# Shaping a minibinder for FlgB

The target is the flagellar basal body rod protein FlgB from Microbacteriaceae.

Target sequence: MLDSVTMNAMHSALDGYAAAQTAISNNIANINTPGYHAQVVDFASALEKSVAAHSGQLPASAIAATTSMDPTRLNGNNVSLEQETLAEVTNGLKFQAASQAMSQQFSELRAAATVN

Starting minibinder: SRPLRRRLISLIDALKDANDDAIEAYRKRDADAYAEAVDRFGDAVDALEEFLAAHPEVLDVVRERFPEVTPESLRRDLRSTLALLQARARAMQ

Predicted structure:
């Protein structure tokens, strides 16, 4: 249970969710900026592949923001406040779940040590 | 022995408490609290490494649940975790 792949994956997920929050915050701050395109962090597929390869680590490029190709409004901006707000709530819930999973790893090790 | 088991549990508690504090500090974007928690996690890793070097067989108490854990594998996992936490602390500054 407490192995390097699992620990790496938990930390990679927390890093990814933190990067996603930054991108979401920037998108919201630029809701009315002409020509601005929403920035997206989507690391889930890369993380699944990394875990399947017994690593759990992600390179910085895997959590880097990429530019959304969604259709733009007439001012060239493609940020949707509704989509960003939902993403922010969802991302926060995922960060909380990953944080709890990390803490559970230590709890399980402790429990094993306390069983007679 | 029971004293060694209690010491192991105490060190695991120190790791868990520091890790939990770091996660909460990160959620709050509190860079100072985060760095402080990471320092405590590192201290606990150092202490556990010294303890396991002196008493490697103490991990037998967890072997039924975690049959592949060794002092070496646990050290590697904790050092990797610490390195990630330290890098994050520097990025928050």
């Amino acid at each position: 249970m407490l192995d390097s792949v699992t620990m790496n994956a938990m930390h990679s997920a927390l890093d990814g969710y933190a990067a996603a929050q930054t991108a979401i915050s920037n998108n919201i701050a630029n809701i009315n900026t002409p020509g601005y395109h929403a920035q997206v962090v989507d690391f889930a597929s890369a993380l699944e592949k990394s875990v399947a390869a017994h690593s759990g680590q992600l390179p910085a490029s895997a959590i880097a923001a990429t530019t959304s190709m969604d259709p733009t409004r007439l001012n060239g901006n493609n940020v949707s406040l509704e989509q960003e707000t939902l993403a922010e709530v969802t991302n926060g819930l995922k960060f909380q779940a990953a944080s709890q999973a990390m803490s559970q790893q230590f709890s399980e090790l402790r429990a094993a040590a306390t069983v007679n | 022995s029971r004293p060694l088991r209690r010491r192991l549990i105490s060190l695991i508690d120190a790791l868990k408490d520091a890790n939990d504090d770091a996660i909460e500090a990160y959620r709050k974007r509190d860079a100072d609290a985060y760095a402080e928690a990471v320092d405590r996690f590192g201290d606990a890793v150092d202490a556990l490494e010294e303890f396991l070097a002196a008493h490697p067989e103490v991990l037998d108490v967890v072997r039924e649940r975690f049959p592949e854990v060794t002092p070496e594998s646990l050290r590697r996992d904790l050092r990797s975790t610490l390195a990630l936490l330290q890098a994050r602390a520097r990025a928050m500054q």

All structures and binding changes here are computed predictions, and none has been checked by measurement.

## Around the two ends of the FlgB chain

Which way does binding go with the binder swaps I9V and F66Y? Predicted binding improves greatly. On helix 1, the smaller V9 keeps target R110 and T114 but gives up A113, which binder L8 picks up. In a loop, Y66 keeps target E108 and A112, leaves L109 and reaches M1 and L2. Bridging both ends of FlgB may help, though neither swap is tested alone. Both carry forward into the incumbent, the best design so far and the basis for the next round.

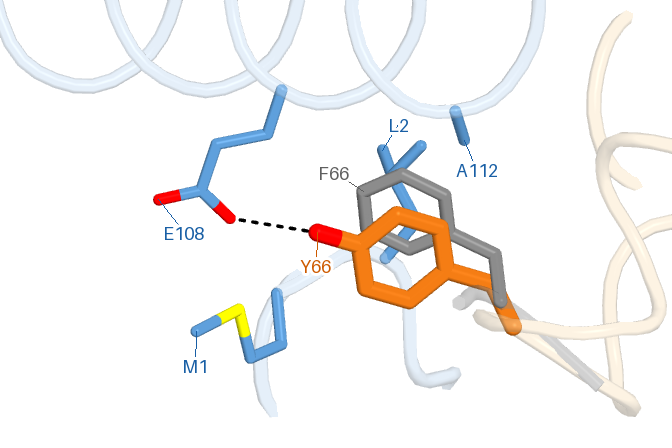
F66Y near target M1, L2, E108 and A112, with the old binder laid onto the new pose (old side chain gray, new orange, target residues blue). The close-ups each come from a single predicted structure, whose polar contacts are dashed; only those that persist from model to model count as bonds in the text.

What do D77E and R88L, both on helix 4, do to binding? They are predicted to impair it badly. Binder D77 rests against target M7 and H11, with a backbone hydrogen bond to H11, while the longer glutamate only grazes them. L88 keeps target F95 and adds A18, but cannot make arginine's hydrogen bonds to Q96 and the G92 backbone. Either loss could matter.

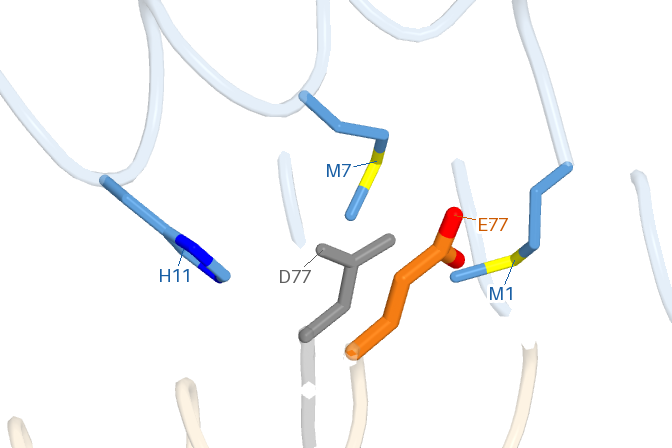
D77E beside target M1, M7 and H11.

What is the consequence of L8I with Y66G? Modelled binding is much reduced. Isoleucine at binder position 8 only brushes target A113, although V9 now reaches it. Glycine, having no side chain, loses the tyrosine's hold on both ends of FlgB and may also loosen the loop.

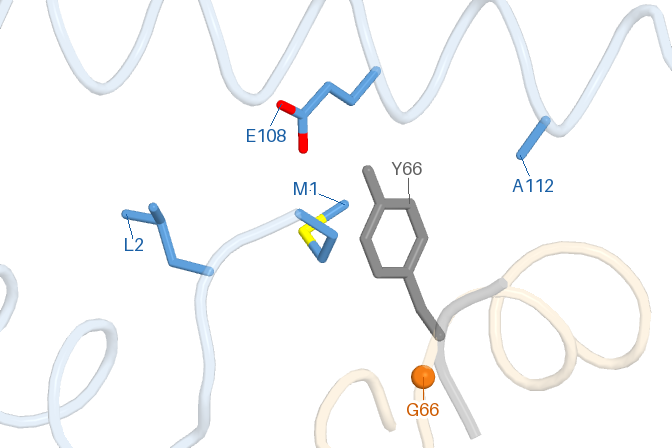
Y66G with target M1, L2, E108 and A112.

In what direction, if any, do L15A and Y66N move binding? Sharply downward, in the prediction. Alanine on helix 1 scarcely reaches target F106, where leucine lay against the ring, and N66 retains only target M1. The binder also repositions, and its K16 loses a hydrogen bond to target S103. Removing nonpolar surface at both sites is a plausible cause.

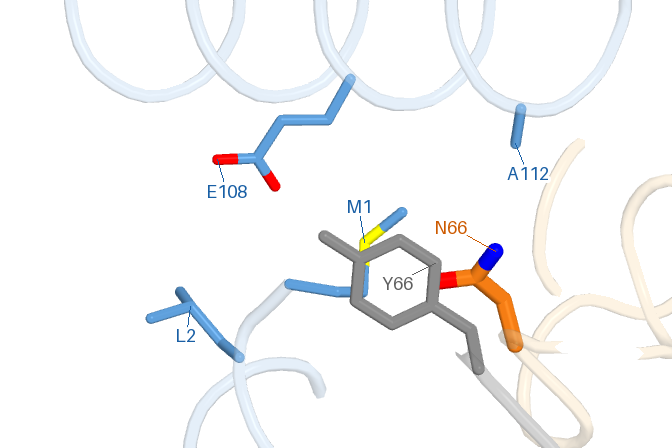
Y66N with target M1, L2, E108 and A112.

## Helix 4 and its neighbors

Is the L74F, R88F variant a stronger binder than the incumbent, or a weaker one? Neither: it is predicted to bind about equally. F74 settles against target L109, which leucine only skimmed. F88 trades arginine's hydrogen bonds for packing against target Q21, N91 and G92, and keeps F95. The binder moves, however, parting its L8 from target A113 and its V62 from target L109. Gains and losses may cancel, and the incumbent stays.

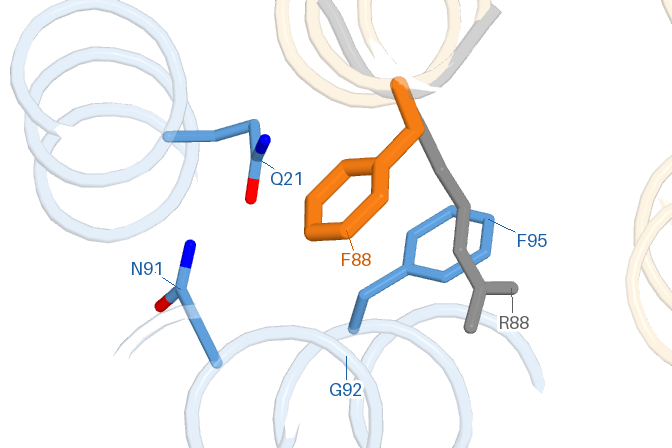
R88F among target Q21, N91, G92 and F95, with the old binder laid onto the new pose.

Does binding survive N19T and R88F intact? No, it is predicted to weaken. Binder N19, on helix 1, hydrogen bonds to the backbone of target S99 and touches F106, whereas threonine meets only S103. F88 lies against target A18, Q21 and F95. The previous round tolerates R88F, so suspicion falls on N19T, though that swap is not isolated.

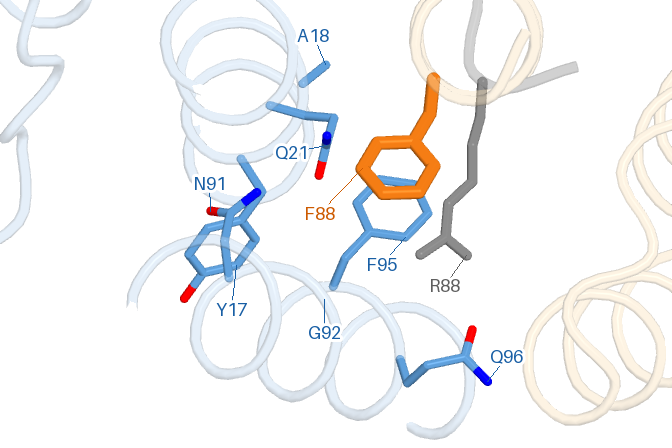
R88F with target residues including A18, Q21, F95 and Q96.

How does binding respond to Y66S and S80D? It deteriorates in the model. The small serine makes only glancing contact with target M1 and A112. On helix 4, position 80 leaves target H11 and hydrogen bonds to S4. That new bond apparently cannot cover the losses, and once more a design without a ring at binder position 66 falls behind.

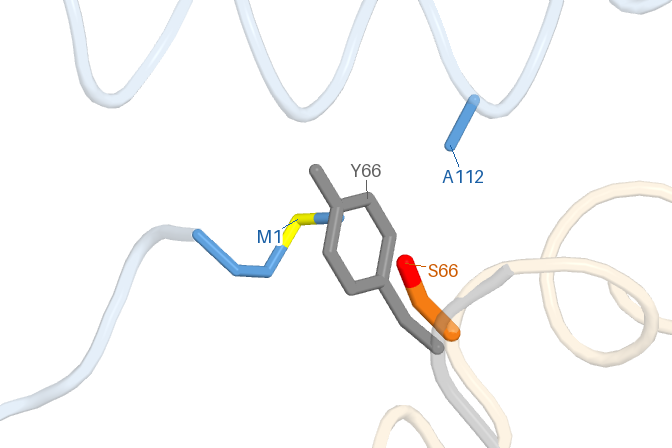
Y66S near target M1 and A112, with the old binder laid onto the new pose.

## Helix 1 against target F106 and R110

What do K16I and I23K do to binding? They are expected to impair it severely. I16 still touches target F106 but lacks the amine that bonded to S103. K23 gains a hydrogen bond to target Q100 while losing isoleucine's packing on S99 and Q100 and the backbone bond to Q96. As the binder resettles, its L15 and N19 both come off target F106, which may explain much of the drop.

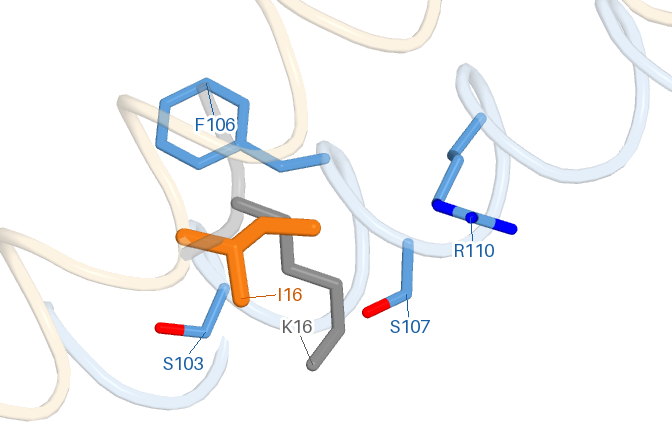
K16I facing target S103, F106, S107 and R110.

What follows from L15Y and K16L? Greatly reduced binding is predicted. Y15 still meets target F106, but L16 leaves that ring and touches S103 without a hydrogen bond. The binder sits differently, with its N19 off target F106 and its R5 no longer bonded to the backbone of target V115. The bulkier tyrosine may displace the helix, or the lysine may be needed to position it.

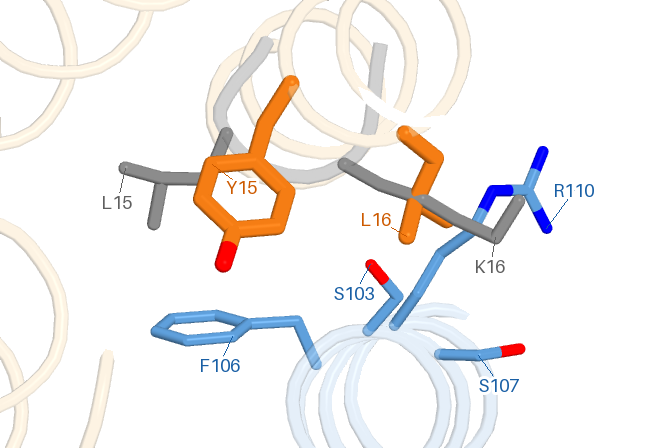
K16L and L15Y facing target S103, F106, S107 and R110.

Where, if anywhere, do L15K and R65S move binding? Far downward, by prediction. The variant cannot be placed reliably on FlgB, so its contacts are unknown. In the incumbent, L15 lies against target F106, while R65 on helix 3 hardly reaches target A112. Putting a charge into a hydrophobic contact therefore seems the likelier problem.

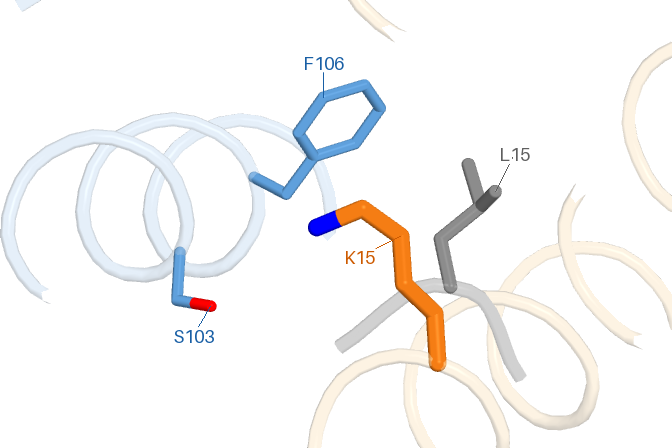
L15K with target S103 and F106.

Do D13G and R65N make a stronger binder or a weaker one? A much weaker one, in the model. Glycine removes the salt bridge between binder D13 and target R110, and it also tends to destabilize helices. N65 stays at the fringe of the interface, as arginine did. Binder R5 and K16 lose their hydrogen bonds too, suggesting a disturbance along helix 1.

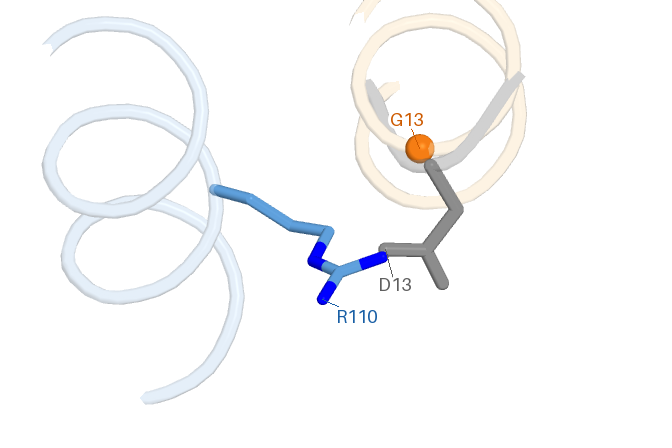
D13G opposite target R110.

Does binding come through K16Y and F41M intact? No, predicted binding weakens greatly. Y16 touches target S103 and F106, but the hydrogen bonds to S103 from binder K16 and D20 vanish, while N19 gains one. On helix 2, flexible methionine only skims target F106, where phenylalanine offered an aromatic partner. Both the polar and the aromatic losses could contribute.

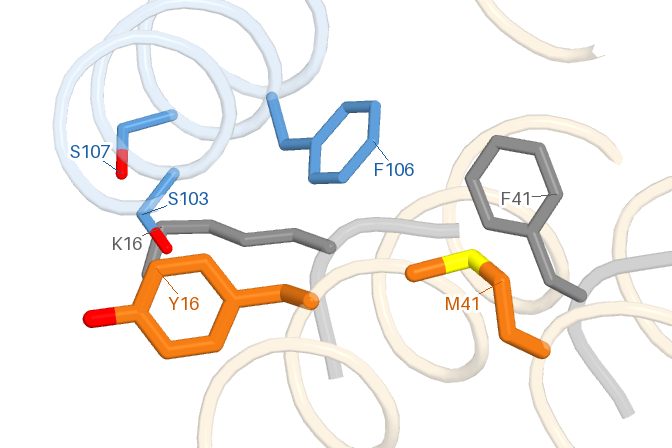
K16Y and F41M around target S103, F106 and S107.

## The flanks around target F95 and L109

Which way does binding go with L84A and R88F? Predicted binding improves. Alanine keeps target L14 but releases H11 and D15, and F88 exchanges arginine's hydrogen bonds for a seat against Q21 and F95. Binder L85 now meets target F95, while binder A91 touches target Q21 and makes a backbone hydrogen bond to S25. R88F brings no net gain in its earlier pairings, so the smaller residue at 84 may let helix 4 settle with the ring in place. Both swaps join the incumbent.

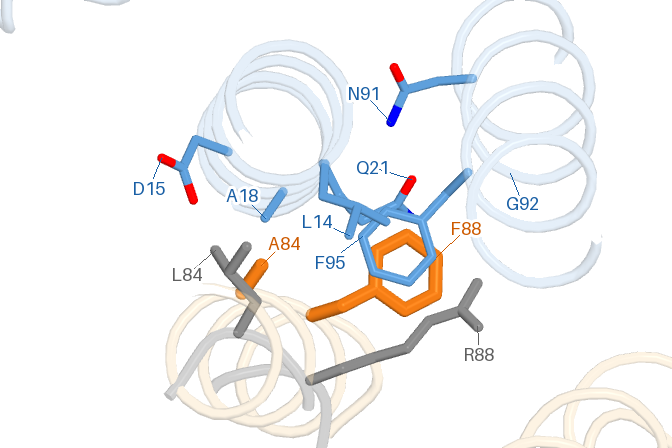
R88F and L84A with target residues including L14, D15, Q21 and F95.

What do V62E and R65V, both on helix 3, do to binding? Essentially nothing, according to the prediction. E62 preserves valine's contacts with target L109, A112 and A113 and adds a hydrogen bond to the A113 backbone. V65 loses arginine's contact with target A112. This edge seems to tolerate the trade, and the incumbent stands.

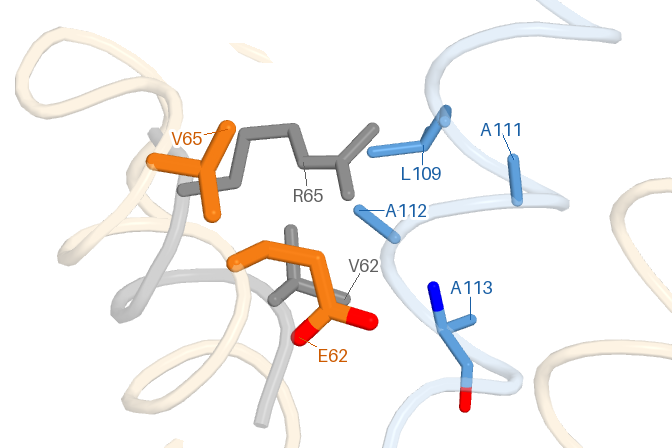
V62E and R65V near target L109, A111, A112 and A113.

What is the consequence of I12R with A91G? Computed binding is greatly reduced, and no dependable arrangement of the complex emerges. In the incumbent, I12 nestles among target F106, L109 and R110, so arginine would bring positive charge into a greasy patch beside another arginine. Glycine may also fray helix 4 where A91 meets target Q21 and S25.

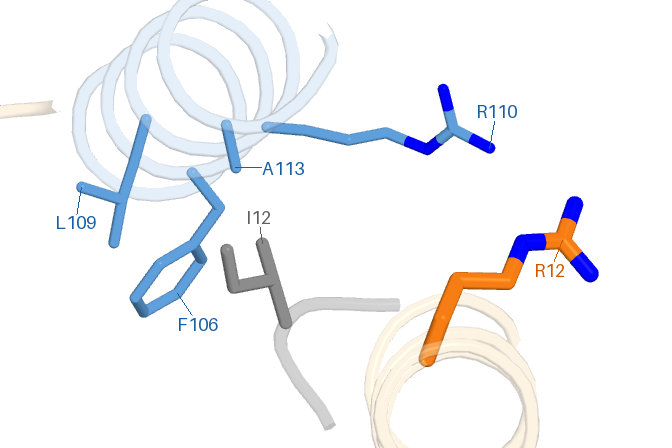
I12R with target F106, L109, R110 and A113, the variant laid onto the earlier design's pose.

In what direction, if any, do E64R and A87R move binding? Upward, in the prediction. Binder A87 falls almost short of target A18 and T22, whereas the long arginine lies along A18 and A19 and hydrogen bonds to T22. Binder L74 gains target L109, though binder K16 loses its bond to target S103. Position 64 on helix 3 makes no lasting contact either way, so the contacts point to R87 without isolating it. Both swaps carry forward.

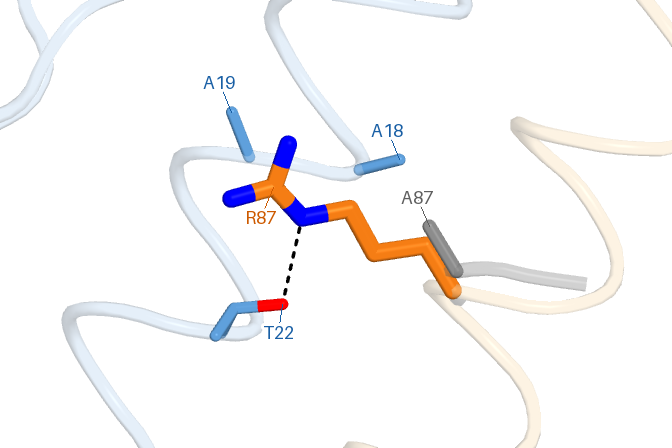
A87R alongside target A18, A19 and T22.

Is the A22V, Y34F variant a stronger binder than the incumbent, or a weaker one? A weaker one, as modelled. V22 on helix 1 and F34 on helix 2 both engage target F95, where their predecessors only brushed FlgB. Yet binder R87 loses target A19 and its bond to T22, and binder L74 leaves target L109. Extra packing here may nudge helix 4 out of place, and neither swap is kept.

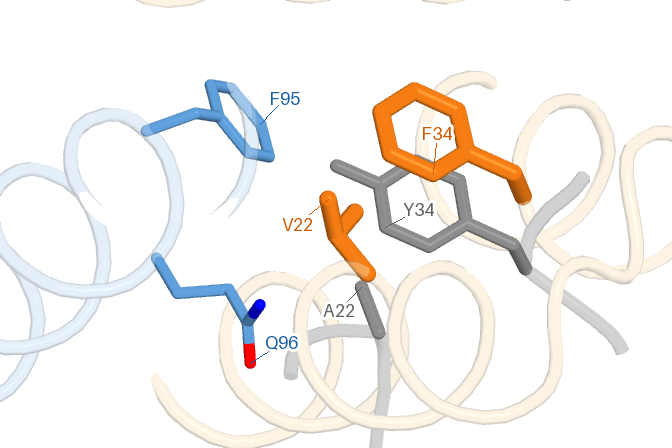
Y34F and A22V near target F95 and Q96.

## What FlgB wants from a binder

The best design carries I9V, E64R, F66Y, L84A, A87R and R88F, and is predicted to bind far better than the start, with a confidently modelled interface.

Final sequence: SRPLRRRLVSLIDALKDANDDAIEAYRKRDADAYAEAVDRFGDAVDALEEFLAAHPEVLDVVRRRYPEVTPESLRRDLRSTLAALQRFARAMQ

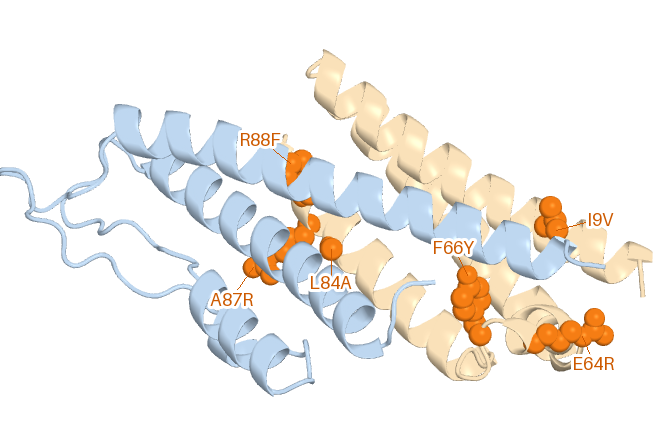
The final complex, with the target pale blue, the binder pale orange and side chains that differ from the start as orange spheres.

The predictions favor a hydrophobic cradle for target F106, built from binder I12, L15, F41 and L78. Around it they favor polar partners on helix 1: acidic D13 for target R110, N19 for the backbone of target S99, D20 for target S103, and lysine at 16. In the loop, they favor a tyrosine at 66 spanning both ends of FlgB.

On helix 4, the favored combination is a small residue at 84, phenylalanine at 88 against target Q21 and F95, and a long hydrogen bond donor at 87 reaching target T22. Binder positions 62 and 65 look more forgiving.

Because the swaps come in pairs, single-position lessons remain inferences. Still, the predictions argue against charge at binder positions 12 or 15, resizing L15, removing the acid at 13, replacing K16, shrinking Y66, and adding local packing at the expense of contacts elsewhere.